Nanobody swaps against a maltose/galactoside acetyltransferase domain

Target, the maltose/galactoside acetyltransferase domain-containing protein from Alteromonas: MSDNALFNDENWQLMTTGQWYQTNSKVLASFRREIKRQCQQFNQAQGERRKLLQRALLPNVEAVIGSHFASDYGFQIKSDGIFTAGEFLTILDGASVKIGVDTIIGDGVVITSVEHHKSPQARLQGWQKASPVIIGNRVTIGNGVTILPGAVIADDGVIKDGEIVGRR

Starting nanobody binder, numbered sequentially along its chain: QVQLVESGGGLVQAGGSLRLSCAASGFTLSPNAMAWYRQAPGKEREWVAAIIVLIGIPKYADSVKGRFTISRDNAKNTVYLQMNSLKPEDTAVYYCYVVGEGDYWGQGTQVTVSA

All structures and outcomes here come from modelling, so they are plausible predictions that no measurement has verified.

The first candidate swaps binder Asn32→Tyr in CDR1 and Val99→Asp in CDR3, and is computed to be strongly unfavorable. Asn32 hydrogen-bonds to target Gln41, while Val99 rests against target Arg49, Leu52 and Leu53. The variant cannot be placed reliably, though burying a charge beside two leucines is a plausible cost.

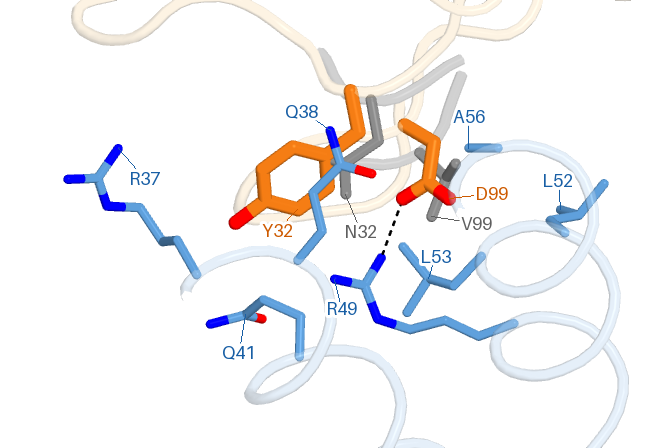
Asn32→Tyr and Val99→Asp near target Gln41, Leu52 and Leu53, with old side chains gray, new ones orange and target residues blue. Dashes in these pictures mark polar contacts in a single prediction; the text counts only contacts that most of the models share.

Gly56→Asn in CDR2 with Asp103→Tyr in CDR3 is expected to reduce affinity. Position 56 only grazes the target's N-terminus either way. Tyr103 lies against target Arg49, which Asp103 merely brushed, but binder Glu101 loses its salt bridge to target Arg37. That loss may outweigh the added contact.

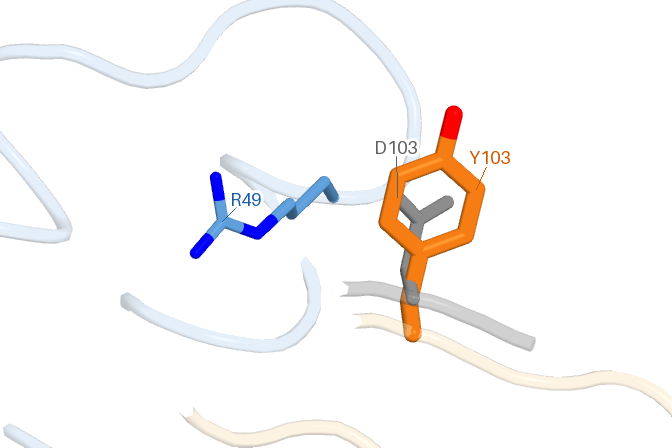
Asp103→Tyr beside target Arg49.

Ala33→Leu in CDR1 with Glu101→Asp in CDR3 is computed to be favorable. Position 33 trades target Leu52 for Arg55 and Ala56. The shorter Asp101 keeps the salt bridge to target Arg37 but drops a hydrogen bond to Gln41. These mixed changes do not reveal which swap helps, and both carry forward.

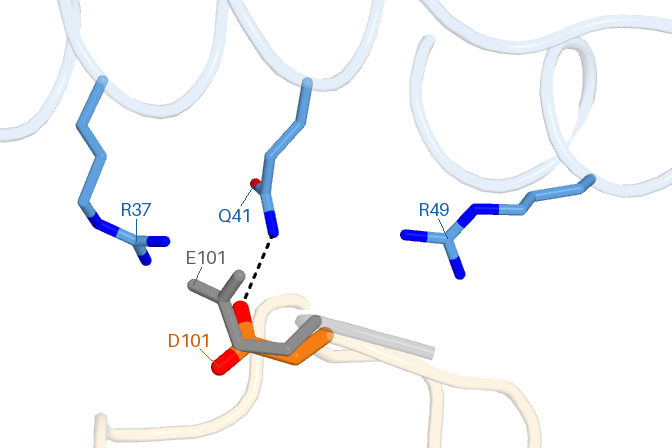
Glu101→Asp with target Arg37, Gln41 and Arg49.

Two CDR1 swaps, Ser30→Trp and Asn32→Gln, are expected to reduce affinity sharply. Like serine, Trp30 hardly reaches target Arg37. Gln32 keeps the hydrogen bond to target Gln41 but leans on Gln38 instead of Leu53. Losing that nonpolar contact may matter, although the contacts say little about why the drop is so large.

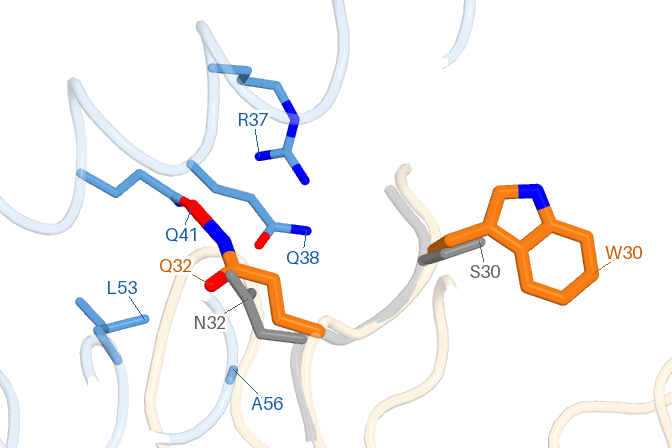
Ser30→Trp and Asn32→Gln near target Arg37, Gln38, Gln41 and Leu53.

Ile52→Gln in CDR2, paired with Asp103→Gln, is computed to be unfavorable. Gln52 adds a hydrogen bond to the backbone of target Ala56 but leaves Pro59, which binder Ile57 now touches. Gln103 stays against target Arg49 without the salt bridge that Asp103 makes in the best design so far. The new hydrogen bond apparently cannot cover these losses.

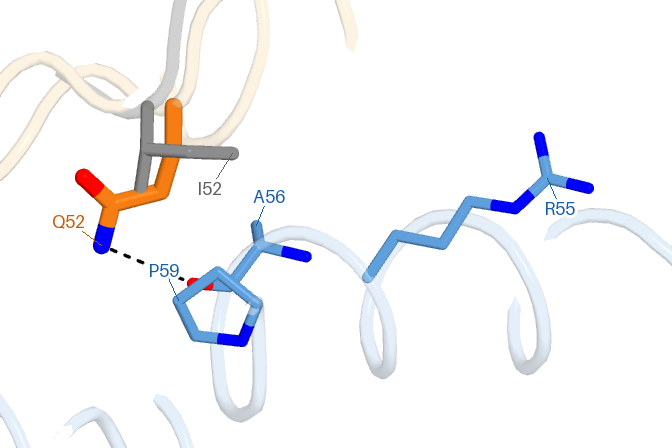
Ile52→Gln beside target Arg55, Ala56 and Pro59.

With Tyr97→His and Gly100→Arg in CDR3, affinity is expected to fall steeply. His97 still touches target Leu52, and position 100 keeps its backbone hydrogen bonds to target Gln41 and Arg49. However, Arg100 brings positive charge close to target Arg37, a likely repulsion, and binder Asn32 loses contact with target Leu53.

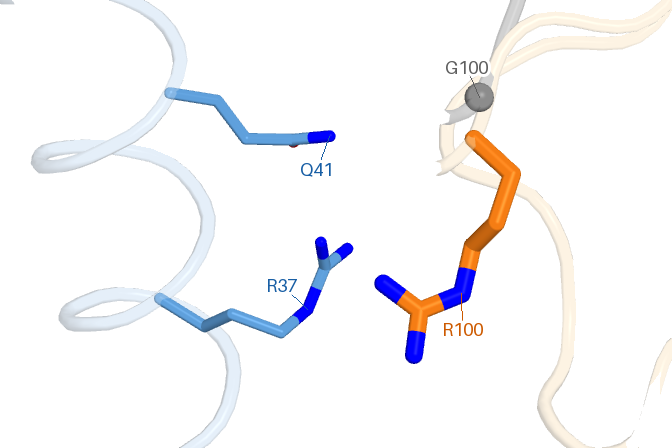
Gly100→Arg near target Arg37 and Gln41.

Asp101→Glu with Gly102→Met, both in CDR3, is computed to be about neutral. Glu101 keeps the backbone hydrogen bond to target Arg49 but loses the Arg37 salt bridge, suggesting that this bridge is dispensable here. Met102, like glycine, only skims Arg49. Neither swap is kept.

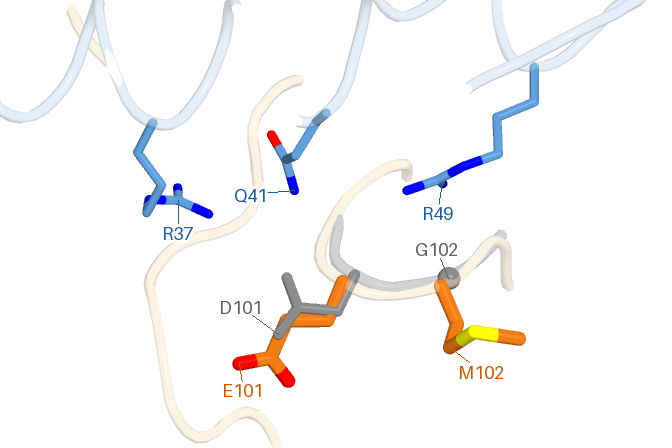
Asp101→Glu and Gly102→Met with target Arg37, Gln41 and Arg49.

Leu33→Met together with Asp103→His is computed to be highly unfavorable. Beforehand, Leu33 sits against target Arg55 and Ala56, and Asp103 pairs with target Arg49. No dependable binding geometry emerges for the variant. Removing the acid may contribute, but its effect cannot be separated from that of the methionine.

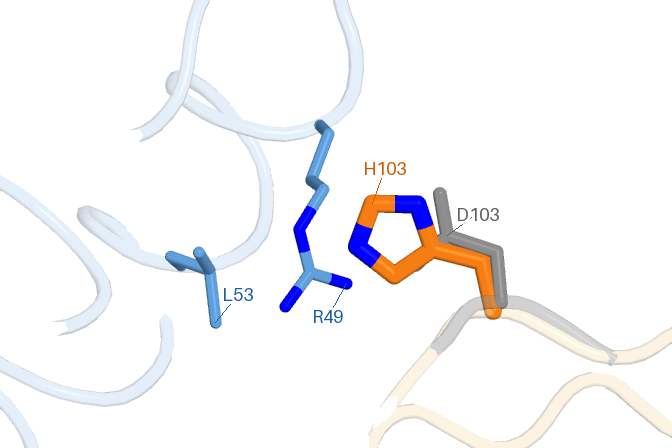
Asp103→His near target Arg49 and Leu53, with the variant overlaid on the earlier design's pose.

The next candidate combines Leu33→Ala with Ile57→Leu in CDR2 and is expected to enhance affinity. Ala33 returns to target Leu52, and Leu57 settles on target Pro59, whereas Ile57 had no steady partner. Binder Ala35 also regains Leu52 and framework Tyr37 hydrogen-bonds to target Glu48, though binder Leu54 loses target Ile35. A smaller residue at 33 may let the helix sit closer. Both swaps stay, leaving Asp101 and Leu57 as the differences from the start.

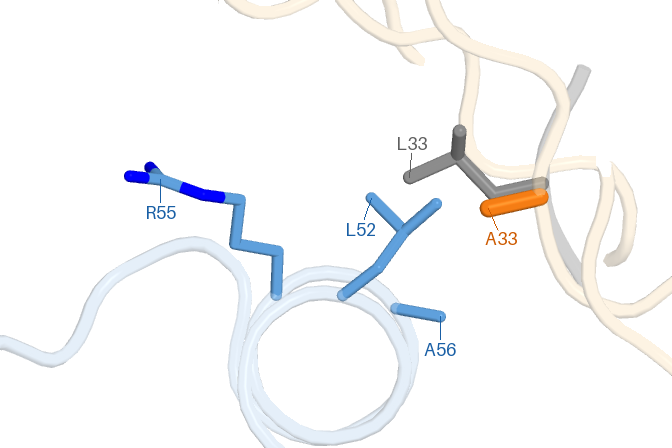
Leu33→Ala beside target Leu52, Arg55 and Ala56.

Asn32→Phe with Ile55→Leu in CDR2 is computed to be favorable. Phe32 gives up the hydrogen bond to target Gln41 but spreads across Arg37, Gln38, Gln41 and Leu53. Leu55 keeps target Phe31 and Phe75 while leaving Phe7. Binder Leu54 recovers target Ile35, and binder Gly100 and Asp101 each lose a backbone hydrogen bond. Broader packing plausibly outweighs the lost polar contacts, and both swaps enter the best design so far. The Phe32 ring also suggests that bulk alone does not explain the earlier Tyr32 result.

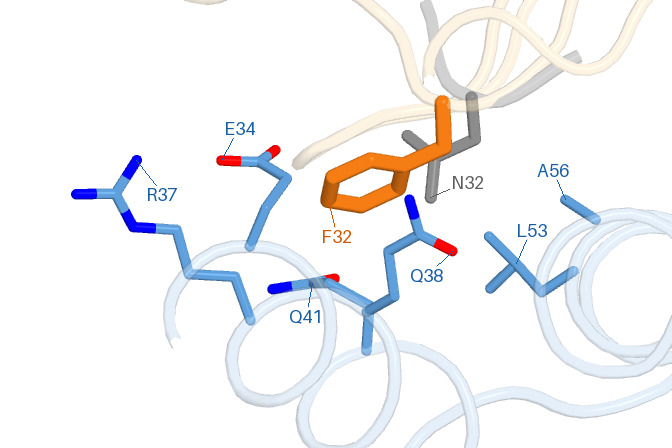
Asn32→Phe among target Arg37, Gln38, Gln41 and Leu53.

A large drop in affinity is expected from Leu54→Tyr and Leu55→Met in CDR2. Leu54 touches target Phe31, Glu34 and Ile35, and its backbone hydrogen-bonds to Asn4. Tyr54 retains only Phe31, while Met55 holds target Phe75 but loses Phe31. The two leucines seem to fit this largely hydrophobic patch more closely.

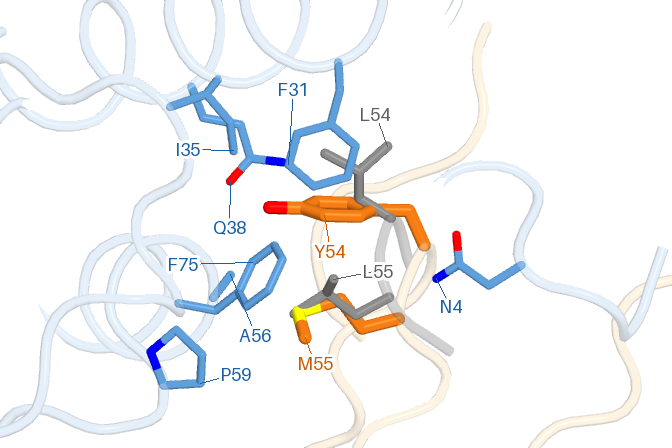
Leu54→Tyr and Leu55→Met near target Asn4, Phe31, Ile35 and Phe75.

Leu55→Val with Asp101→Ser is computed to be very unfavorable. The modelled placement is too uncertain to show new contacts. Asp101 by now only brushes target Gln41 and Arg49, so suspicion falls more on valine, which may be too short to span target Phe31 and Phe75 as Leu55 does.

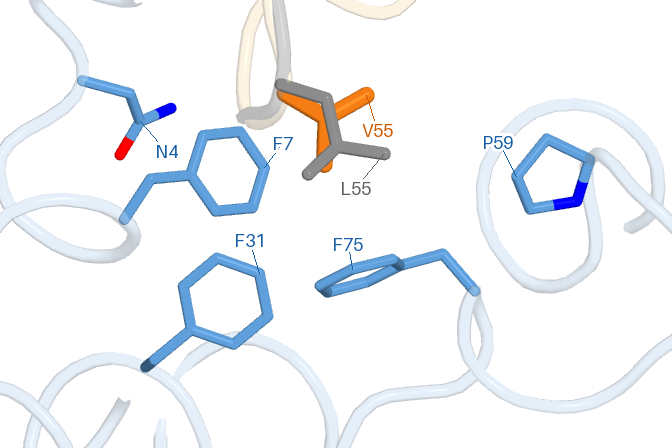
Leu55→Val near target Phe31 and Phe75, with the variant overlaid on the earlier design's pose.

Affinity is expected to decline with Leu54→Gly and Asp103→Glu. Gly54 preserves the backbone hydrogen bond to target Asn4 but has no side chain to meet Phe31, Glu34 and Ile35. Glu103 touches target Arg49 without forming a salt bridge, so matching charge alone does not appear to secure the pairing.

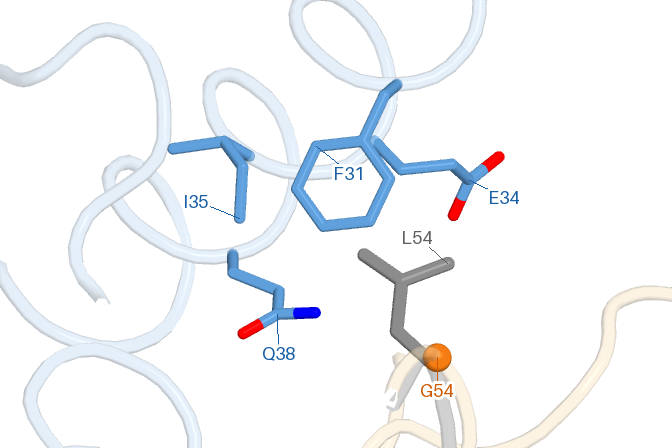
Leu54→Gly beside target Phe31, Glu34 and Ile35.

The pair Ile52→Glu and Leu55→Phe is computed to be strongly unfavorable. Glu52 keeps target Ala56 but loses Pro59, putting a charge on a nonpolar spot. Phe55 holds target Phe75 and trades Phe31 for Phe7, while binder Leu54 slips off target Ile35. Either the charge or the larger ring could be unsettling CDR2.

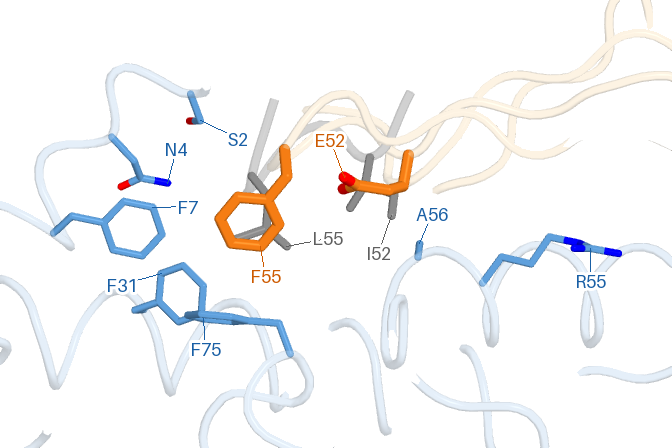
Ile52→Glu and Leu55→Phe near target Phe7, Phe31, Ala56 and Phe75.

Leu55→Ile with Gly100→Asp is expected to reduce affinity. Ile55 adds target Phe7 to Phe31 and Phe75, and Asp100 keeps the backbone hydrogen bond to target Arg49 without gaining a salt bridge. The contacts do not account for the decline, although the loop may prefer glycine's flexibility.

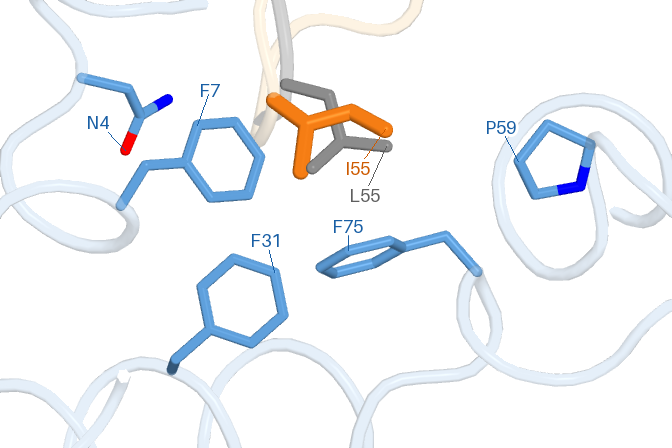
Leu55→Ile among target Phe7, Phe31 and Phe75.

Phe32→Ala with Tyr97→Val is computed to be markedly unfavorable. Ala32 retains only target Gln38. Tyr97 lay along target Glu48, Arg49 and Leu52 and hydrogen-bonded to the Arg49 backbone, whereas Val97 scarcely reaches Leu52. Binder Ala33 and Ala35 also lose Leu52, though binder Tyr37 picks it up. Removing both rings probably leaves too little surface against the helices.

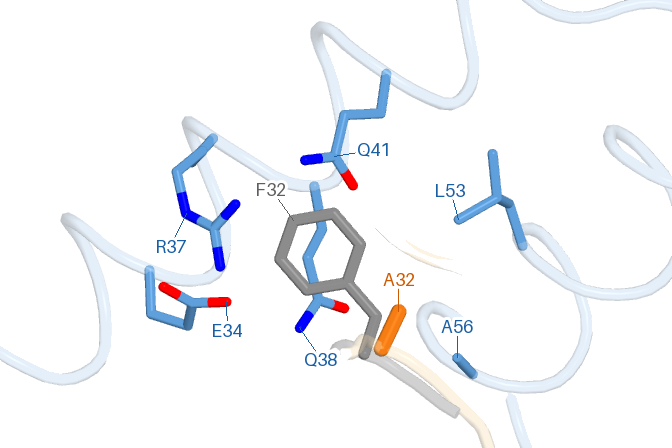
Phe32→Ala with target Arg37, Gln38, Gln41 and Leu53.

The best design overall carries Asn32→Phe, Ile55→Leu, Ile57→Leu and Glu101→Asp. It is expected to bind far more strongly than the starting nanobody, and its interface is modelled with confidence.

Final sequence: QVQLVESGGGLVQAGGSLRLSCAASGFTLSPFAMAWYRQAPGKEREWVAAIIVLLGLPKYADSVKGRFTISRDNAKNTVYLQMNSLKPEDTAVYYCYVVGDGDYWGQGTQVTVSA

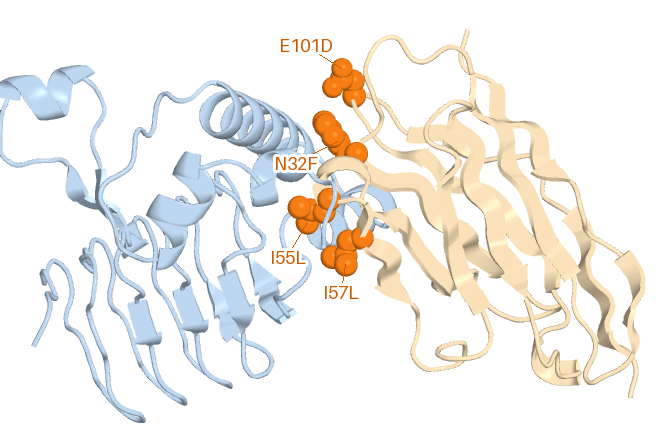
The whole final complex, with the target pale blue, the binder pale orange and side chains that differ from the start as orange spheres.

Since the swaps come in pairs, preferences at single positions remain inferences. The predictions favor broad, mostly nonpolar coverage of the target's helices. Binder Phe32 supplies a ring across target Arg37, Gln38, Gln41 and Leu53. Small Ala33 and Ala35, aromatic Tyr97 and nonpolar Val99 gather around target Leu52. In CDR2, medium-sized aliphatic side chains are favored: Leu54 and Leu55 for the patch formed by target Phe31, Ile35 and Phe75, and Ile52 and Leu57 for target Pro59.

Polar contacts complete the predicted interface. Target Arg49 pairs with the short acid of binder Asp103 and hydrogen-bonds to the backbones of Gly100 and Gly102. Binder Tyr37 hydrogen-bonds to target Glu48, and binder Lys59 to the backbone of target Pro59, while binder Trp47 rests on target Arg55. The predictions argue against polar or charged side chains at binder positions 52 and 99, positive charge near target Arg37, shrinking the rings at 32 and 97, replacing Asp103, and making 54 or 55 either smaller or bulkier.